A binder for this heavy-metal-associated domain-containing protein must grip a site made mostly of loops. The surface combines the start of the chain, a threonine-rich turn and a proline-rich tail with short stretches of strand. The chemical problem is to cover scattered nonpolar side chains while supplying hydrogen-bond partners for the exposed backbone between them. However plausible they seem, the structures and binding effects described here are all predictions, and none has been measured.

The target sequence is MTTLDIKFRYATQPSEAVLLALSGAREVYGIRRINFDREKQTVLVEYDATRLTGAVVANLLRRSGLDIVEELSLIPPPPTPAPAAPAA

The starting design, a helical minibinder of 94 residues, is SERAIRRLLLEIIVKYLHKNRSNLKSKKGVKKFLKEAKKEIKKTLKAYGATEYINLAKELMKKVLYDFLEDEGEKMIEEALKMVDGVDFYNDHQ

Modelled complex:
Amino acid sequence: MTTLDIKFRYATQPSEAVLLALSGAREVYGIRRINFDREKQTVLVEYDATRLTGAVVANLLRRSGLDIVEELSLIPPPPTPAPAAPAA
Amino acid sequence: SERAIRRLLLEIIVKYLHKNRSNLKSKKGVKKFLKEAKKEIKKTLKAYGATEYINLAKELMKKVLYDFLEDEGEKMIEEALKMVDGVDFYNDHQ
């Protein structure tokens, strides 16, 4: 199993109707887990990366009614090249 | 860290897996997938100063192909995994 996770920030706490729709999203083939952090207003989705893409996962959440405003990167940026540092 | 590099490599590999998804049940399609993934992996590892992770990249390509092709039969899987072993990150003609 090739598993990746993806994290999103959402603007609006999900209503009861959105939460019900999201319970259906957990049954989609390839979705492993959907975890909310309500204080930070983030959702972490663990999925089978050979079946789904992050874009498909985002669309699934949006179709359920979740107001996604950004994807949060889980990868640090590449290091700054050495020549850029001496510019000062 | 190895964990961050492993995730970065997986994201690249699955991106090209999905781009080539319709053709991955043929030798030609696997070859195209590997060529494209190799190109971005090489560029990315160089940018992160992490070229010691080339063997990890090969291991992850095998894992992803195995997981994707596991229902296609042993012959297809063996051919695909053998093709990963032949990928040369020091030559653009792979």

The binder's first helix lies across the site. Its R7 forms a salt bridge and a backbone hydrogen bond with target D5 and rests against L4, L74 and I75. Binder L8 meets I75, L10 meets L4, and V14, L17, H18 and the loop residue R21 line the target's A49–T53 turn. From the second helix, Y48 reaches target P76–P78, while K63 and D67 in the third hold the start of the target chain. Mutations always refer to the binder, and each variant is built on and compared with the current lead, initially this design.

The first variant combines R7Y and D71N, and computed binding is essentially unchanged. Tyrosine still lies against target L4 and D5 but gives up the salt bridge, the backbone hydrogen bond and the contacts with L74 and I75. Position 71 has no stable contact with either side chain. The arginine's polar bonds thus appear dispensable, perhaps because exposed charges gain little by exchanging water for each other. The starting design remains the lead.

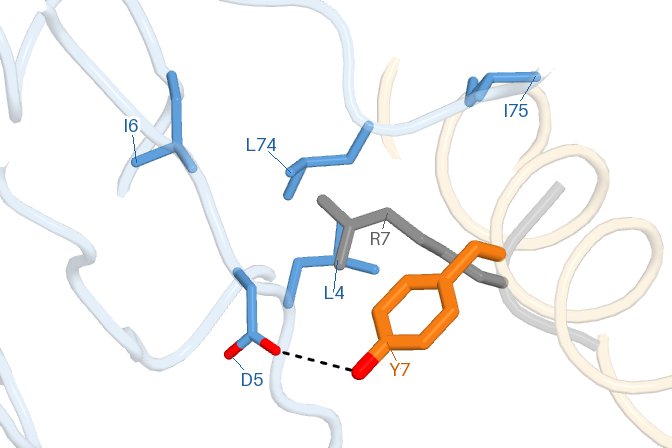
R7Y beside target L4, D5, L74 and I75, with the old side chain in gray, the new one in orange and target residues in blue. The close-ups each come from a single predicted structure, whose polar contacts are dashed; the text counts only contacts that most of the models share.

With D67T, computed binding goes down sharply. The aspartate lies against target M1 and hydrogen-bonds to the backbone of M1 and T2, as well as to the T2 side chain. Threonine does none of this and touches T50 instead, and binder K63 also loses its bond to M1. New contacts elsewhere, including a salt bridge from binder E70 to target R51, do not compensate. A hydroxyl is probably a poor substitute for a carboxylate that can accept several hydrogen bonds at once.

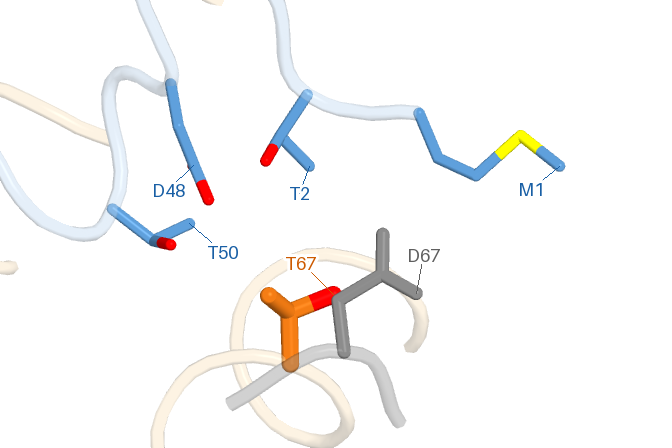
D67T with target M1, T2, D48 and T50.

D67V, at the same position, is far inferior by the score. No reliable bound arrangement emerges, so new contacts cannot be described. Valine's side chain cannot form hydrogen bonds, and would presumably leave the target's first residues without their polar partner. D67 stays.

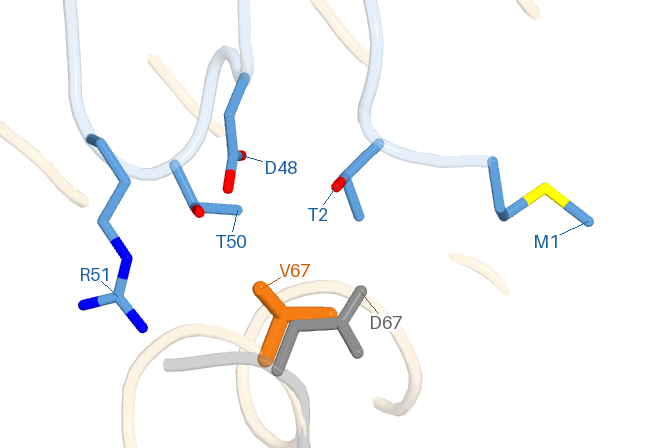
D67V near target M1, T2, T50 and R51.

Pairing R7Q with E78K leaves computed binding about where it was. Glutamine preserves the hydrogen bond to the backbone of target D5 and the contact with I75, but not the salt bridge, and binder E11 now touches L4. Position 78, in the fourth helix, stays out of the interface. A positive charge at position 7 again seems unnecessary, and neither mutation is kept.

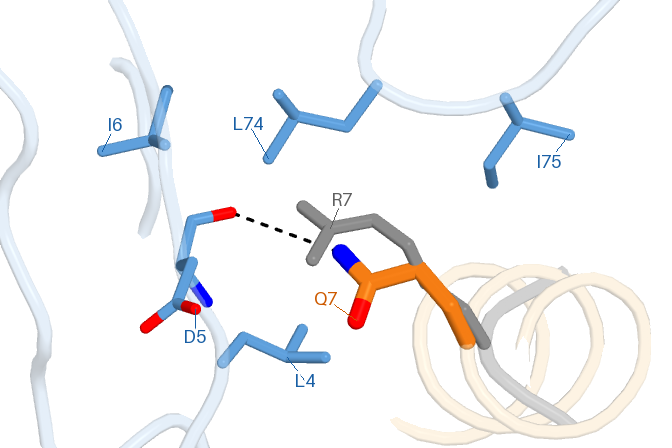
R7Q alongside target L4, D5, L74 and I75.

H18R makes computed binding go down. Histidine bonds to the backbone of target A49 and sits against T50 and T53. Arginine adds a backbone bond to L52 but leaves T50. Elsewhere, binder L17 loses T50 and R7 loses I75, although V14 gains L4 and F68 gains T50. The compact ring may seat the helix against this turn better than a long, flexible side chain does, even one with extra hydrogen bonding.

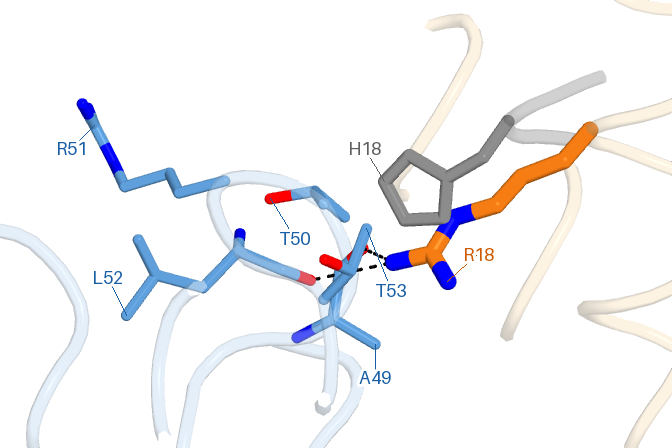
H18R at the target turn from A49 to T53.

The variant carrying V14A and L17I is inferior by the score. Where valine rests on target A49, alanine only grazes A49 and L4, and isoleucine fails to maintain leucine's contact with T50. Binder E11 picks up L4. Shortening one side chain and moving the branch of the other toward the backbone probably loosens the fit over the turn, though the two effects cannot be separated.

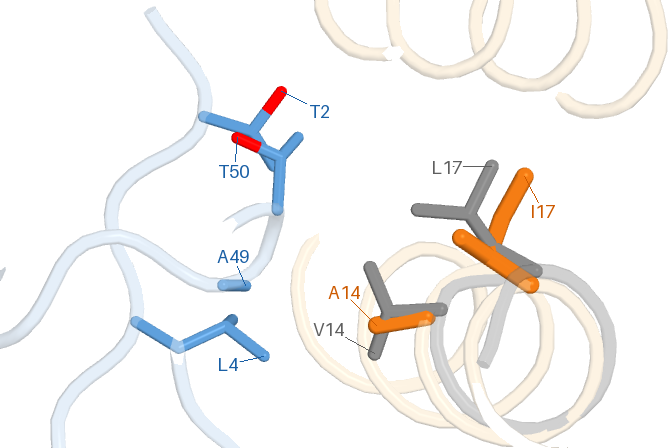
V14A and L17I with target T2, L4, A49 and T50.

When R7M is combined with V14T, computed binding goes up. Methionine abandons target D5 and L4 and lies on L74 and I75, a nonpolar pair suited to its flexible, uncharged chain. Threonine, close to valine in shape, keeps the contact with A49. Binder L10 also gains T2, E11 gains L4 and Y48 gains I75, which suggests a closer overall fit. Neither mutation can be credited alone, and both enter the current lead.

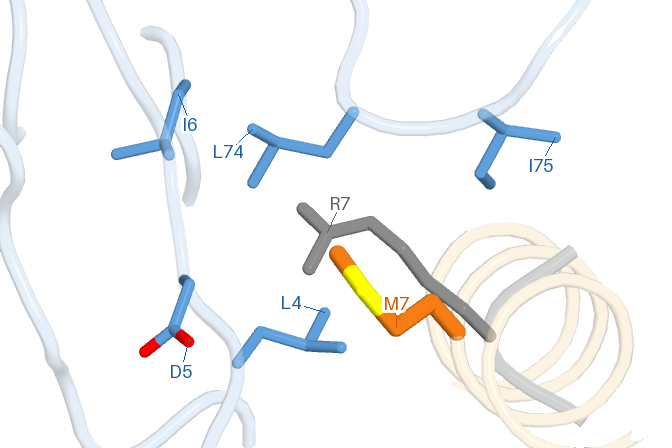
R7M with target L4, D5, L74 and I75.

Introducing L17H and K63R together sends computed binding steeply down. In the lead, L17 covers target T50 and K63 bonds to the backbone of M1, whereas the variant cannot be placed on the target with any confidence. A polar ring may suit the first contact poorly, or a broad guanidinium group the second, but the responsibility cannot be assigned.

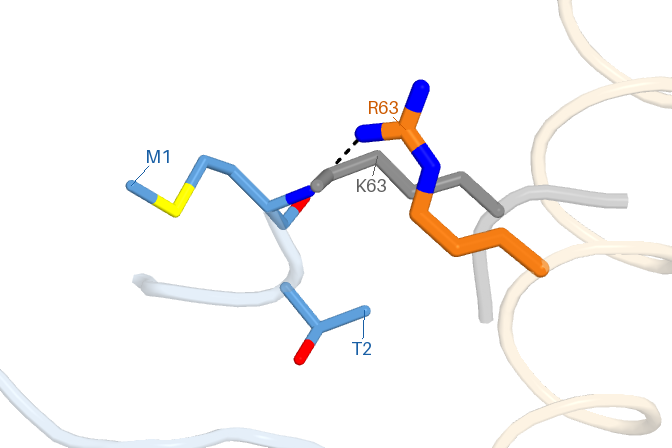
K63R next to target M1 and T2.

L9I makes no appreciable difference to computed binding. Although it belongs to the helix that crosses the site, position 9 makes no lasting target contact as leucine or isoleucine, so a neutral result is unsurprising. The lead retains leucine.

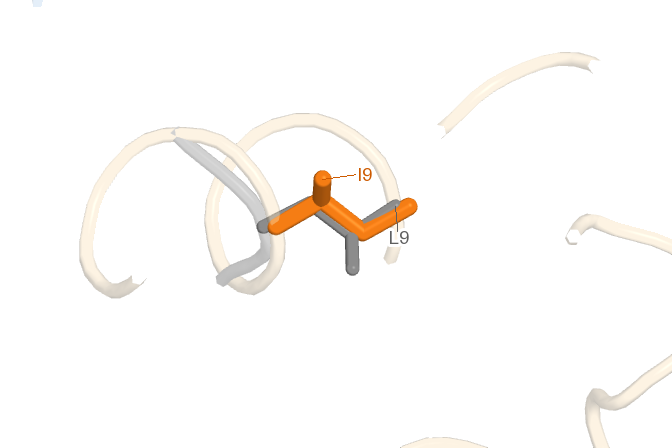
L9I, with no target residue near enough to be drawn.

For L10E, the prediction is far inferior by the score. Leucine lies against target T2 and L4, and with glutamate there is no trustworthy model of the complex. The likely explanation is the cost of stripping water from a charged group and pressing it against a largely nonpolar patch.

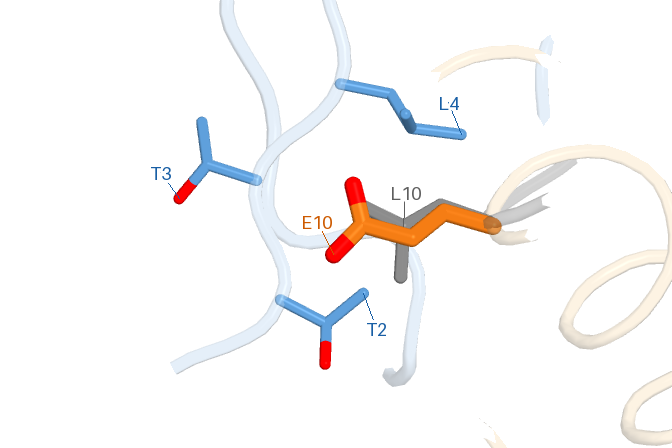
L10E facing target T2, T3 and L4.

E11T together with L17I brings computed binding down. Glutamate lies against target L4, plausibly through its methylene groups, while the shorter threonine hardly reaches it. Isoleucine at 17 once more loses T50. Both variants containing L17I therefore fall behind, which casts suspicion on that mutation, although it never appears alone.

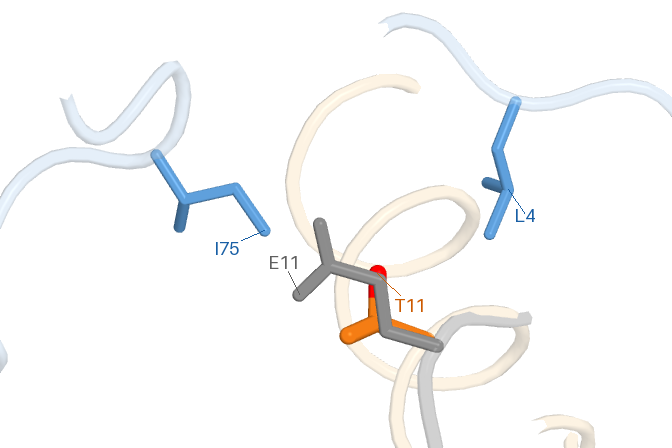
E11T near target L4 and I75.

A4I is superior by the score, with computed binding above that of the current lead. Alanine only brushes target I75 and P76, whereas isoleucine reaches far enough to pack against the P76 ring. Since nothing else is mutated, the gain belongs to this position and probably reflects added nonpolar contact at the edge of the interface. I4 joins M7 and T14 in the lead.

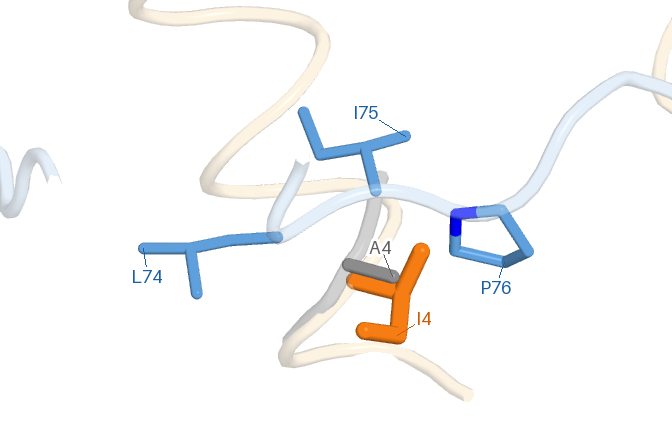
A4I beside target L74, I75 and P76.

Next come M7W and T14V, under which computed binding goes down by a wide margin. Tryptophan keeps target I75 but trades L74 for L4 and D5, and the restored valine still meets A49. Binder L10 loses T2, E11 loses L4, and R21 comes close to the like charge of target R51. The bulky indole may displace the helix, given that the smaller tyrosine ring was tolerated alongside V14, but the loss of threonine could also contribute. The lead is unchanged.

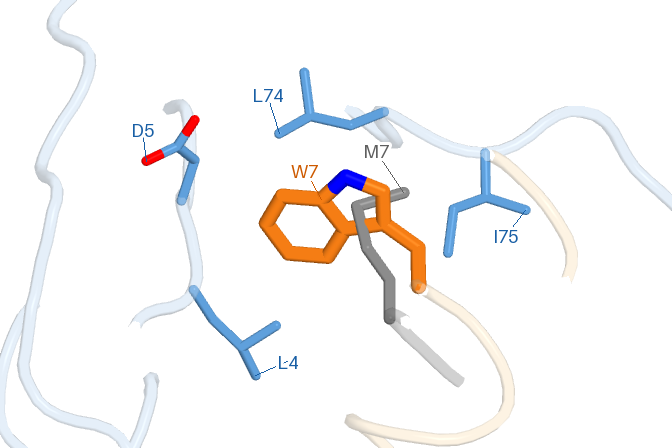
M7W among target L4, D5, L74 and I75.

D67W produces a large fall in computed binding. Tryptophan makes only glancing contact with target M1 and none of the aspartate's hydrogen bonds. Binder K63 again releases M1, and E11 loses L4. With small polar, small nonpolar and large aromatic replacements all faring badly, the carboxylate itself appears to be what this position needs.

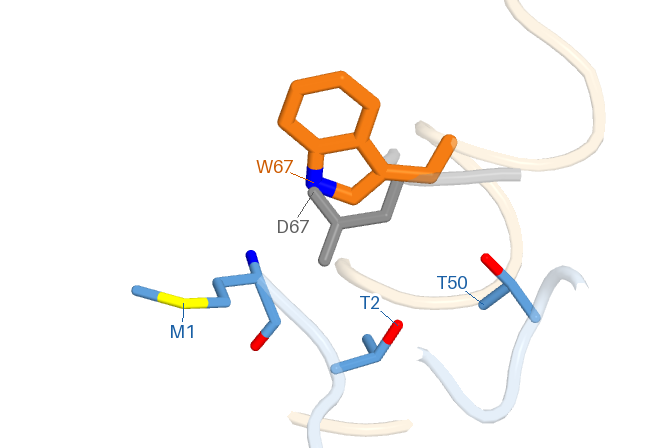
D67W with target M1, T2 and T50.

The combination of I4L and F68Y is roughly level with the lead by the score. Leucine covers target P76 as isoleucine does, and tyrosine turns phenylalanine's marginal contact with T50 into a steadier one without an evident benefit. Position 4 seems to accept either aliphatic shape. Neither mutation is carried forward.

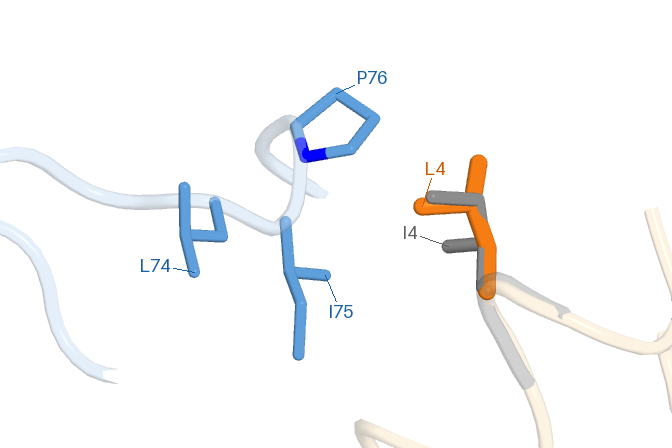
I4L against target L74, I75 and P76.

With E11K and A47R, computed binding goes up. Lysine lies on target L4 and I75, just as glutamate does in the current lead, while arginine rests on P78, where alanine merely skims P78 and P79. The longer reach at 47 may help, as may a positive charge at 11 in the vicinity of target E71, although no salt bridge is seen. The contributions are not separable, and both mutations are retained.

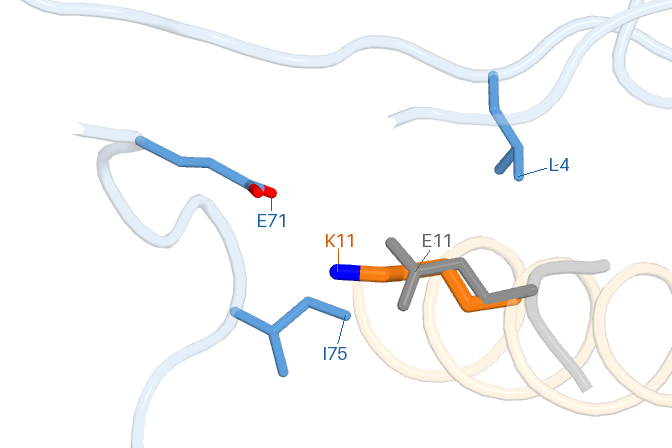
E11K with target L4, E71 and I75.

The best design overall thus carries A4I, R7M, E11K, V14T and A47R. Its computed binding is far superior to that of the starting design, and its interface is predicted with confidence.

Its sequence is SERIIRMLLLKIITKYLHKNRSNLKSKKGVKKFLKEAKKEIKKTLKRYGATEYINLAKELMKKVLYDFLEDEGEKMIEEALKMVDGVDFYNDHQ

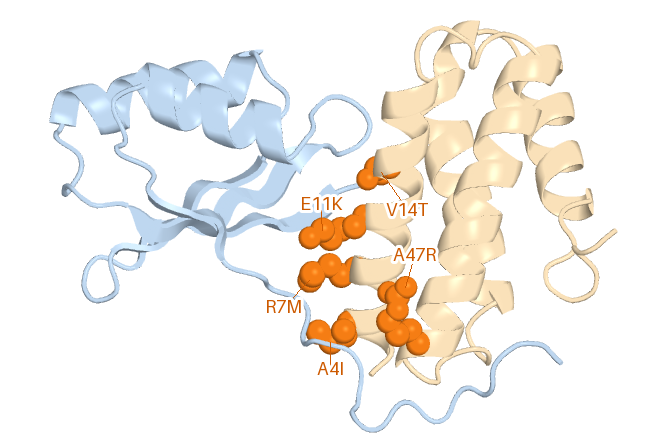
The whole final complex, with the target in pale blue, the binder in pale orange and side chains that differ from the start as orange spheres.

For this target, the predictions favor a polar anchor at the start of its chain, joined to a broad, mostly nonpolar contact surface. The anchor is binder D67, bonded to target M1 and T2 and accompanied by K63. Over target T2 and L4, binder position 10 does best with leucine, and position 11 seems to need a side chain long enough to reach L4 and I75. Along target I75–P78, the favored set is isoleucine or leucine at 4, methionine at 7 and arginine at 47, beside the unaltered L8 and Y48. A salt bridge to target D5 appears optional. At the target's A49–T53 turn, the models favor T14 and L17 for packing, with H18 and R21 bonding to the backbone.

The predictions argue most clearly against replacing D67, placing an acid at 10 or exchanging H18 for arginine. On the weaker evidence of paired mutations, they also disfavor tryptophan at 7, shorter side chains at 11 and 14, and substitutions at 17 and 63.